# Nanobody mutations against a Dolichocephalovirinae helix-turn-helix protein

Target, a helix-turn-helix protein from unclassified Dolichocephalovirinae (possibly one domain of it): MPRPIDQRVSDHVGAVVAETREKRGLSRAELARGMGISEVAMHHYEKGNRRITVDNLFTLASLLGKPVSHFYKGLEIEGPAALTPAPRAKVKTSA

Starting nanobody, numbered sequentially along the chain: QVQLQESGGGLVQAGGSLRLSCAASGNSLRNNAMGWYRQAPGKEREFVAAISVLGTTVYADSVKGRFTISRDNAKNTVYLQMNSLKPEDTAVYYCASLQNDYWGQGTQVTVSS

The two are predicted to dock like this:
């Protein structure tokens, strides 16, 4: 079974793949054939039941005409606020 | 930006062949996924074929085995070779740049029985 974070990522990326494919007017079977995979494998990718390999994601992005980052849109990595340099004399009082 | 112009349409008898061209001006198509769509009278525009930046192709079920999409980056042109044409292939054919949502003006293909 995938870890909880893997499942959230897989669900999100799969949903964006399905949405983007539908906007392009491709059936699941048509896209799967273009990728050289089975329609069942494509279904599992779209449902988040199977992790998409990095090379398959690249191929999907290429076929759908989107940058790879498109499939992560709306999926936030916890911000590295501790990595952002603090301004010096930054905070002054409220009140 | 890129302008797309289709050509090569016309009247052809069933069983015949046509080759459509989609020439781009303005910018190179080298880094764009390209597609062909068609729209028959009274119907919604439907997917026909696409070619990725890497040259991987995908086809609608209705045209697989009969149509071939290709690209010539040196000529900044995408092609659709249409063989074994059927009356149901009659439509206006549109070339599209998928990353930019740019569309050509279309070329009419009419297949008579």
């Amino acid at each position: 079974m995938p870890r909880p974070i893997d499942q959230r990522v897989s669900d999100h990326v799969g949903a964006v793949v399905a949405e983007t494919r539908e906007k392009r007017g491709l059936s699941r079977a048509e896209l799967a054939r273009g990728m050289g995979i089975s329609e069942v494998a494509m279904h599992h990718y779209e449902k988040g039941n199977r992790r998409i390999t990095v090379d398959n994601l690249f191929t999907l992005a290429s076929l759908l005409g989107k940058p790879v980052s498109h499939f992560y849109k709306g999926l936030e990595i916890e911000g590295p606020a501790a990595l952002t340099p603090a301004p010096r004399a930054k905070v002054k009082t409220s009140a | 930006q890129v302008q797309l112009q289709e050509s090569g349409g016309g009247l052809v008898q069933a069983g015949g062949s046509l080759r459509l061209s989609c020439a781009a001006s303005g910018n190179s198509l080298r880094n764009n996924a390209m597609g062909w769509y068609r729209q028959a009278p009274g119907k919604e525009r439907e997917f026909v074929a696409a070619i990725s930046v890497l040259g991987t192709t995908v086809y609608a079920d209705s045209v697989k085995g009969r149509f071939t999409i290709s690209r010539d980056n040196a000529k900044n042109t995408v092609y659709l070779q249409m063989n074994s044409l059927k009356p149901e292939d009659t439509a206006v054919y549109y070339c599209a740049s998928l990353q930019n949502d740019y569309w050509g003006q279309g070329t009419q293909v009419t297949v008579s029985s």

All structures and binding effects here are model predictions, and experiments might show something different.

## Trial 1: L98Q

With L98Q in CDR3, the nanobody is expected to be a weaker binder. In the parent sequence, the backbone of Leu98 hydrogen-bonds to target Arg24. Glutamine retains the backbone groups, yet the model cannot place the mutant reliably on the target. The nonpolar leucine side chain may help hold the loop in position for that bond.

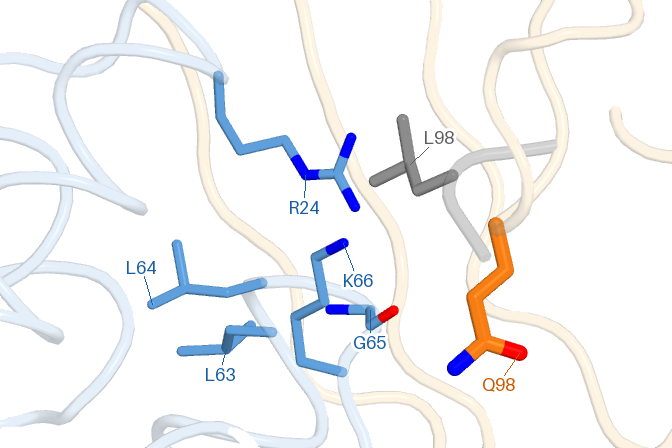
L98Q overlaid on the parent pose, with the old side chain in gray, the new one in orange, and target Arg24 and Leu63 through Lys66 in blue. Throughout, dashed lines are the polar contacts of just the one model drawn; the text follows the consensus of the predictions, so the two can differ.

## Trial 2: D101S

Computed binding goes down with D101S. Asp101 in CDR3 forms a salt bridge with target Arg24, which a short, neutral serine cannot reproduce. The mutant's position on the target is uncertain, but losing the charge pair is a likely cause. Asp101 stays.

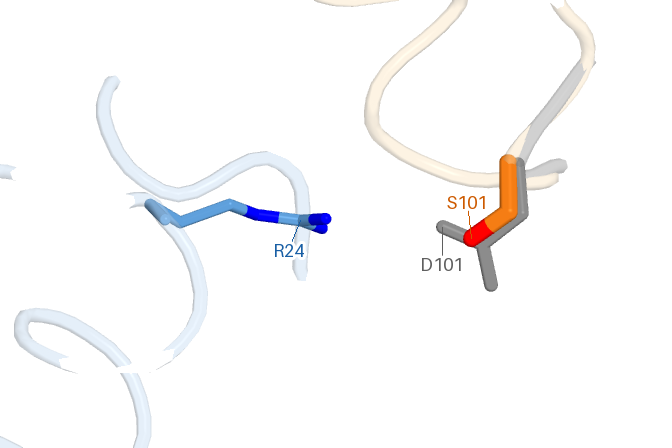
D101S overlaid on the parent pose, with target Arg24.

## Trial 3: T56M

The modelled interaction gets stronger with T56M in CDR2. Thr56 rests against target Leu63, and Met56 keeps that contact while also reaching Thr59, one turn away on the same helix. A longer, flexible, nonpolar side chain probably covers this surface better than threonine can. T56M joins the parent sequence.

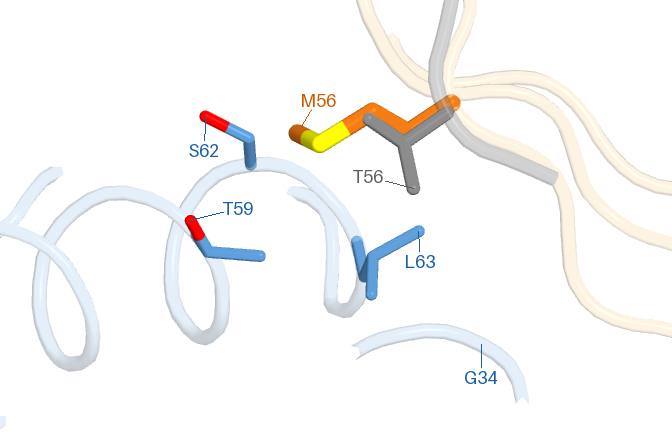
T56M with target Gly34, Thr59, Ser62 and Leu63.

## Trial 4: S52P

S52P makes the nanobody far less likely to bind, by the model. Ser52 in CDR2 lies against target Ser62 and Leu63, whereas the proline mutant has no dependable binding geometry. Proline restricts the backbone and removes its amide hydrogen, so it may distort the loop that meets this helix. The mutation is dropped.

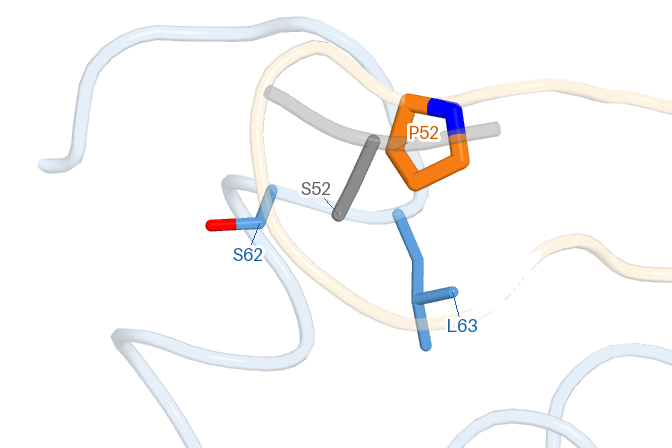
S52P with target Ser62 and Leu63.

## Trial 5: V58H

Computed binding falls sharply with V58H. Val58 in CDR2 fits between target Glu30 and Leu63, which belong to different helices. The histidine mutant cannot be positioned with confidence. Its rigid, polar ring may be a poor match for a site lined partly by leucine, and valine is retained.

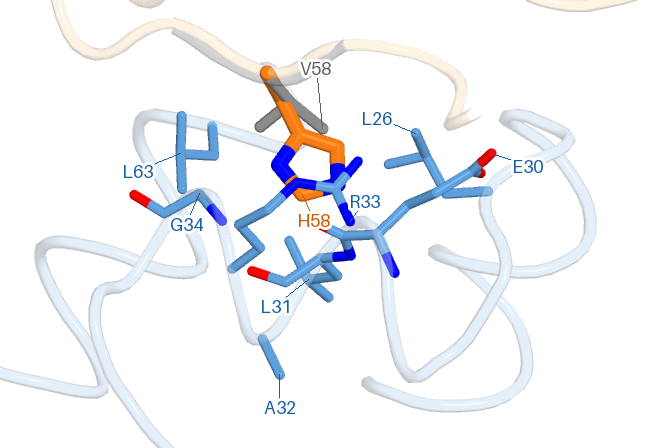
V58H overlaid on the parent pose, with target Leu26, Glu30 through Gly34, and Leu63.

## Trial 6: L98T

The L98T mutant is expected to be a much weaker binder. In the current parent sequence, binder Leu98 leans against target Arg24 as well as hydrogen-bonding to it through the backbone. With threonine, the model finds no reliable arrangement of the complex. This smaller, polar side chain may fail to supply leucine's nonpolar packing, so Leu98 stays.

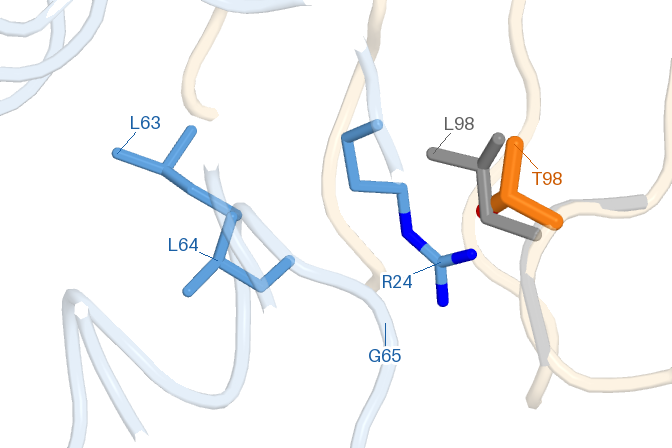
L98T overlaid on the parent pose, with target Arg24, Leu63, Leu64 and Gly65.

## Trial 7: L54I

L54I leaves the modelled interaction about the same. Leu54 in CDR2 contacts the aromatic side chain of target Phe58, and Ile54 does likewise. Both are nonpolar and equal in size, and the position of the branch seems to matter little here. The parent sequence keeps leucine.

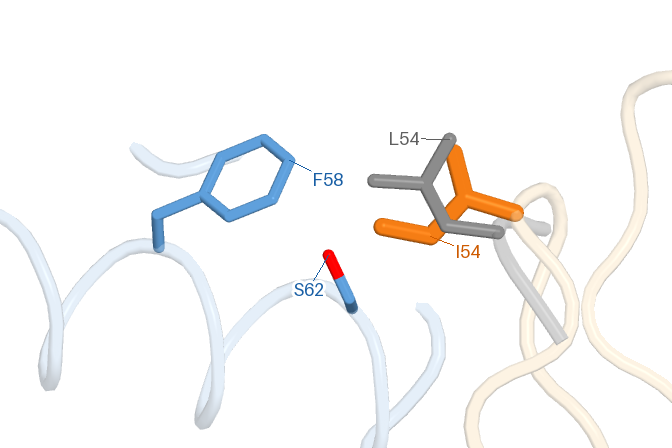
L54I with target Phe58 and Ser62.

## Trial 8: V58L

Computed binding is essentially unchanged by V58L. Binder Val58 contacts target Glu30 and Leu63, while Leu58 keeps Leu63, loses Glu30 and reaches Leu26, Leu31 and Gly34. The site apparently accommodates a somewhat larger aliphatic group, although the wider reach brings no net gain. The mutation is not carried forward.

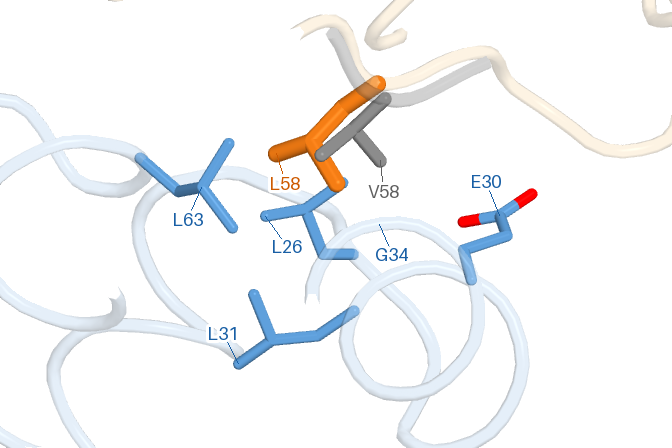
V58L with target Leu26, Glu30, Leu31, Gly34 and Leu63.

## Trial 9: L98A

By the model, L98A is much less likely to bind. Binder Leu98 provides both packing and a backbone hydrogen bond at target Arg24, and trimming it to a methyl group leaves the complex poorly defined. Alanine is nonpolar too, so the result suggests that the position also needs leucine's bulk or shape. Leucine remains.

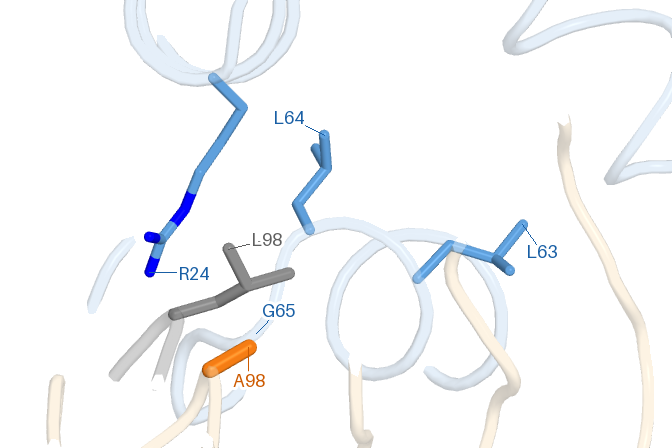
L98A with target Arg24, Leu63, Leu64 and Gly65.

## Trial 10: T57G

The modelled interaction gets weaker with T57G. Thr57 in CDR2 only grazes target Gly34 and Leu63, and Gly57 retains just the faint contact with Gly34. So small a difference hardly explains the outcome. Glycine may instead loosen the backbone between the binder's Met56 and Val58, both of which meet the target. Thr57 is kept.

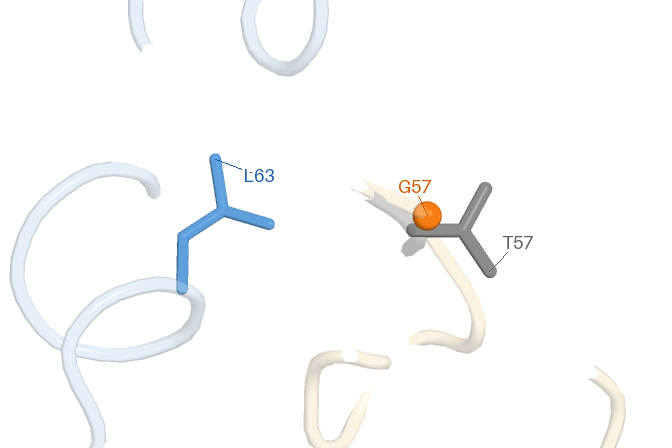
T57G with target Leu63.

## Trial 11: S52N

S52N is expected to give a stronger binder. Like the serine it replaces, Asn52 in CDR2 sits against target Ser62 and Leu63, and it adds a hydrogen bond to Ser62. Its amide probably reaches a partner that the shorter hydroxyl misses, without the backbone constraint of proline. The parent sequence now carries S52N/T56M.

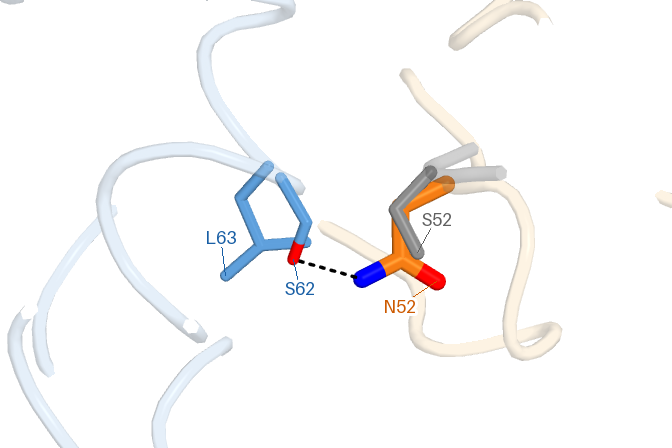
S52N with target Ser62 and Leu63.

## Trial 12: D101T

Computed binding goes down steeply with D101T. The salt bridge from binder Asp101 to target Arg24 gives way to a glancing contact from Thr101. As with serine, a neutral hydroxyl appears to be no substitute for a carboxylate facing arginine. The contacts do not explain why threonine costs more than serine did. Aspartate stays.

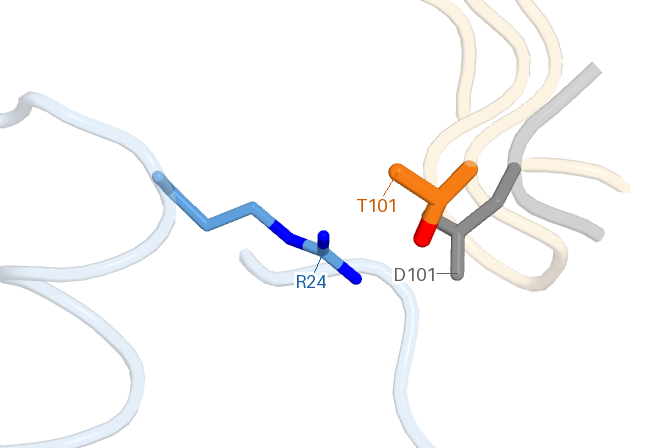
D101T with target Arg24.

## Trial 13: Q99T

With Q99T, the nanobody is about as likely to bind as before, by the model. Gln99 in CDR3 makes only marginal contact with target Arg24 and Gly65, and Thr99 just brushes Gly65. Neither side chain seems to contribute much, which would account for the neutral exchange. The parent sequence is unchanged.

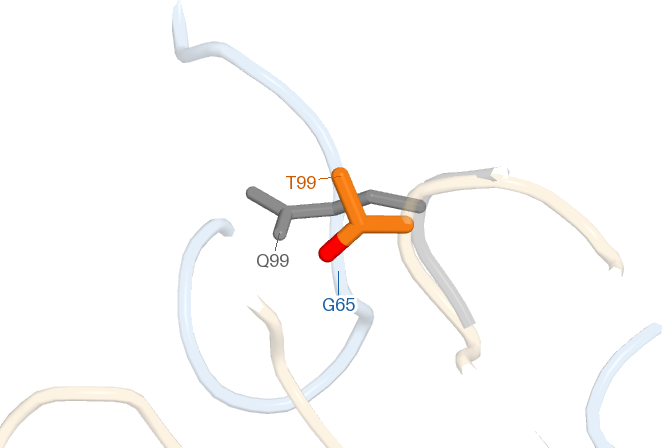
Q99T with target Gly65.

## Trial 14: V58T

The modelled interaction becomes much weaker with V58T. Binder Val58 now contacts target Leu26, Glu30 and Leu63, while the threonine mutant has no trustworthy placement. Threonine is nearly the same shape as valine, with a hydroxyl replacing a methyl group, so polarity is the likely problem. That reading also fits the loss with histidine and the tolerance of leucine. Val58 stays.

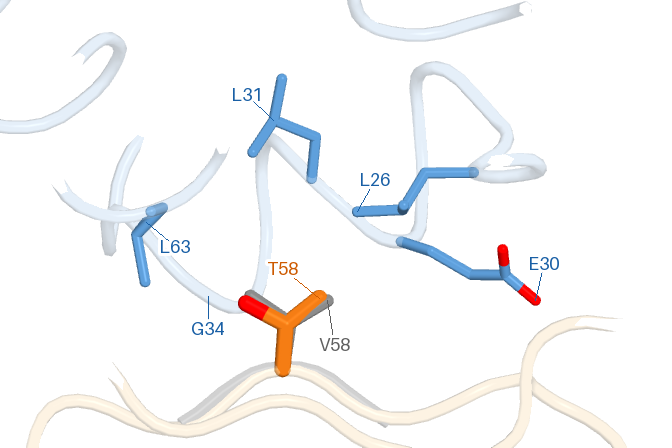
V58T overlaid on the parent pose, with target Leu26, Glu30, Leu31, Gly34 and Leu63.

## Trial 15: Q99N

Computed binding goes up with Q99N. Where binder Gln99 only skims target Arg24 and Gly65, Asn99 settles against Gly65. Elsewhere, binder Val58 gains contact with target Leu31, and binder Leu54 loses its contact with target Phe58.

The shorter amide may fit this target loop better than either glutamine or threonine. The distant changes also suggest a small shift of the whole nanobody, so the gain may not be purely local. Q99N enters the parent sequence.

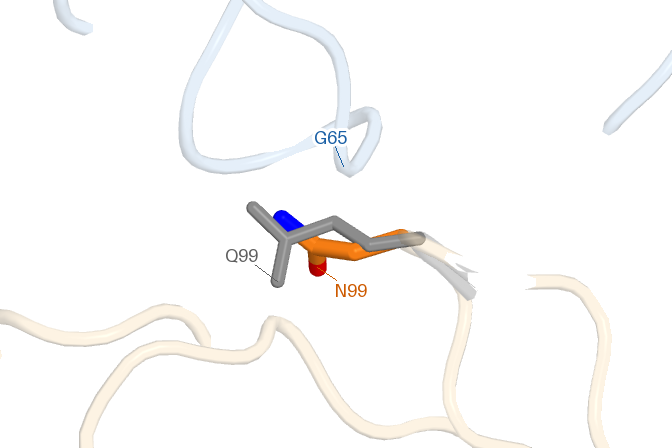
Q99N with target Gly65.

## Trial 16: N31F

N31F makes no appreciable difference to computed binding. Neither Asn31 in CDR1 nor its phenylalanine replacement has a persistent contact with the target. The large aromatic ring presumably has no target surface within reach to cover, and the mutation is not kept.

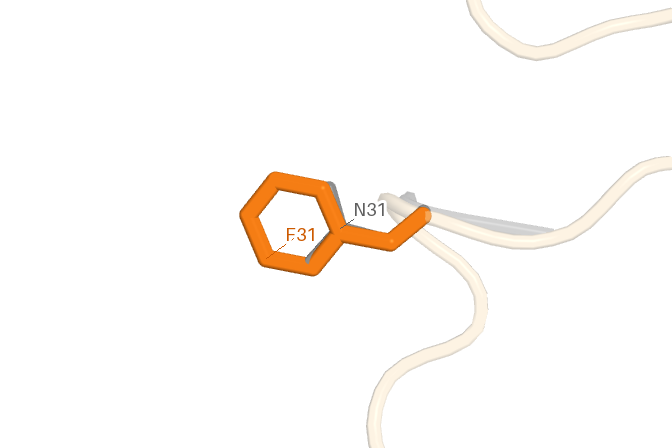
N31F, with no target residue close enough to be drawn.

## Trial 17: D101F

D101F is expected to make a far weaker binder. Phenylalanine removes the salt bridge between binder Asp101 and target Arg24, and the model no longer settles on a binding geometry. Aromatic rings can interact favorably with arginine, but that does not seem to compensate here. Together with the serine and threonine results, this points to a need for negative charge, and Asp101 remains.

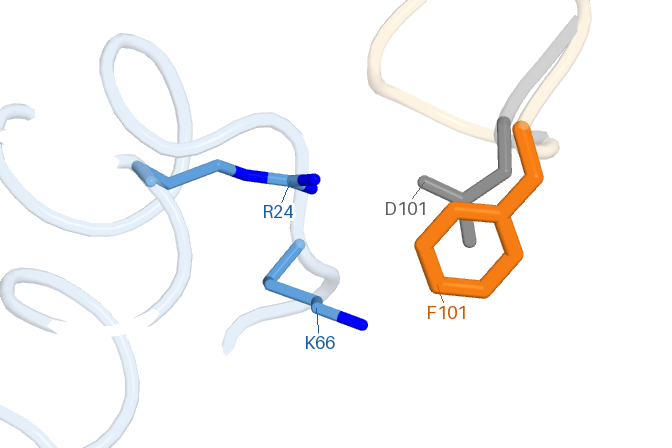
D101F overlaid on the parent pose, with target Arg24 and Lys66.

## Trial 18: A33D

The model finds the A33D mutant far less likely to bind. Ala33 in CDR1 lightly touches target Ser62, Leu63 and Gly65, where a helix ends and a loop begins. With aspartate, the placement of the nanobody becomes uncertain. A larger, charged group may crowd this spot or be buried without a suitable partner, so even a lightly contacting residue can have little freedom to change. Alanine is retained.

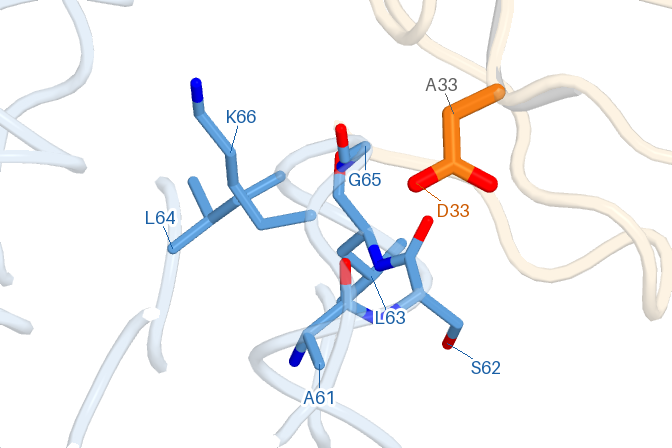
A33D overlaid on the parent pose, with target Ala61 through Lys66.

## Trial 19: L98I

The modelled interaction gets much weaker with L98I. Binder Ile98 preserves both the backbone hydrogen bond and the packing that Leu98 makes with target Arg24. Elsewhere, binder Tyr37 loses its packing against Arg24, while binder Leu54 regains contact with target Phe58.

The contacts at position 98 do not explain the drop. Isoleucine branches next to the backbone and may disturb the arrangement around Arg24, as the change at Tyr37 suggests. Glutamine, threonine and alanine also lose ground, so leucine's particular shape and nonpolar character probably both matter. Leu98 stays.

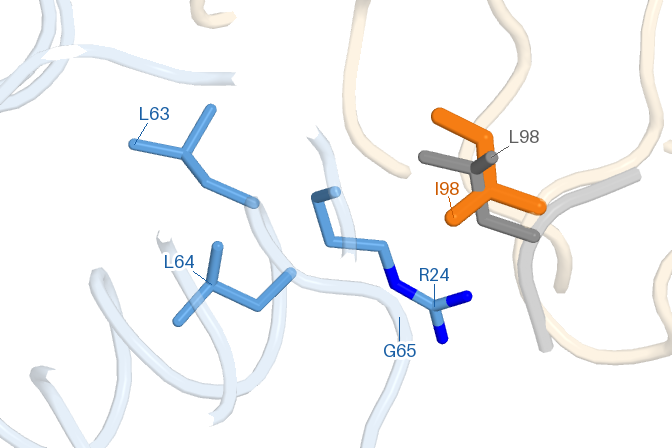
L98I with target Arg24, Leu63, Leu64 and Gly65.

## The resulting design

The best design carries S52N/T56M/Q99N. It is expected to be a much stronger binder than the starting nanobody, and the model is confident in its interface.

Final sequence: QVQLQESGGGLVQAGGSLRLSCAASGNSLRNNAMGWYRQAPGKEREFVAAINVLGMTVYADSVKGRFTISRDNAKNTVYLQMNSLKPEDTAVYYCASLNNDYWGQGTQVTVSS

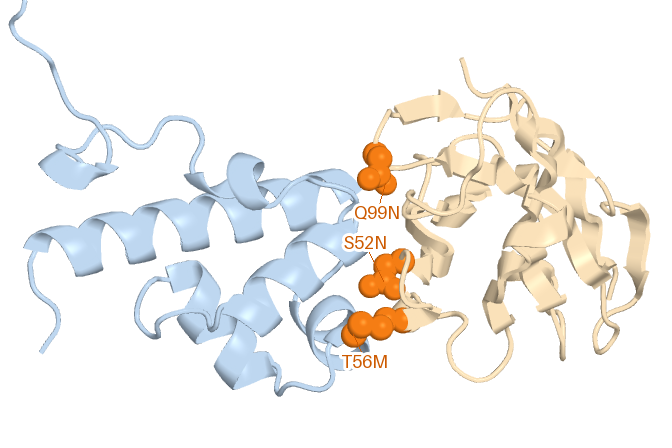
The whole final complex, with the target in pale blue, the binder in pale orange, and the side chains that differ from the start as orange spheres.

## What this target wants from a binder

The predictions favor a binder that surrounds target Arg24. Binder Asp101 supplies a salt bridge, Leu98 adds packing and a backbone hydrogen bond, and framework Tyr37 lies against the arginine and hydrogen-bonds to its backbone. Aspartate at 101 and leucine at 98 are preferred over every replacement tried, even isoleucine at 98.

Against the target's Leu26, Leu31 and Leu63, the predictions favor an aliphatic side chain at binder position 58, either valine or leucine. Nearby, they favor Met56 reaching target Thr59 and Asn52 hydrogen-bonding to target Ser62. At position 99, asparagine is the best of the side chains tried against target Gly65.

Other modelled contacts are untested by mutation. Binder Phe47 covers target Gly25 and Leu26. Target Arg33 forms a salt bridge with binder Asp61 and a hydrogen bond with the backbone of binder Tyr59. The backbone of Asp61 also hydrogen-bonds to target Glu30, although the two carry like charges, as do binder Lys64 and the adjacent target Arg33.

On the binder, the predictions argue against removing the charge at 101, replacing Leu98, or placing a polar group at 58, proline at 52, glycine at 57 or aspartate at 33. Isoleucine at 54, threonine at 99 and phenylalanine at 31 are tolerated but offer no predicted gain.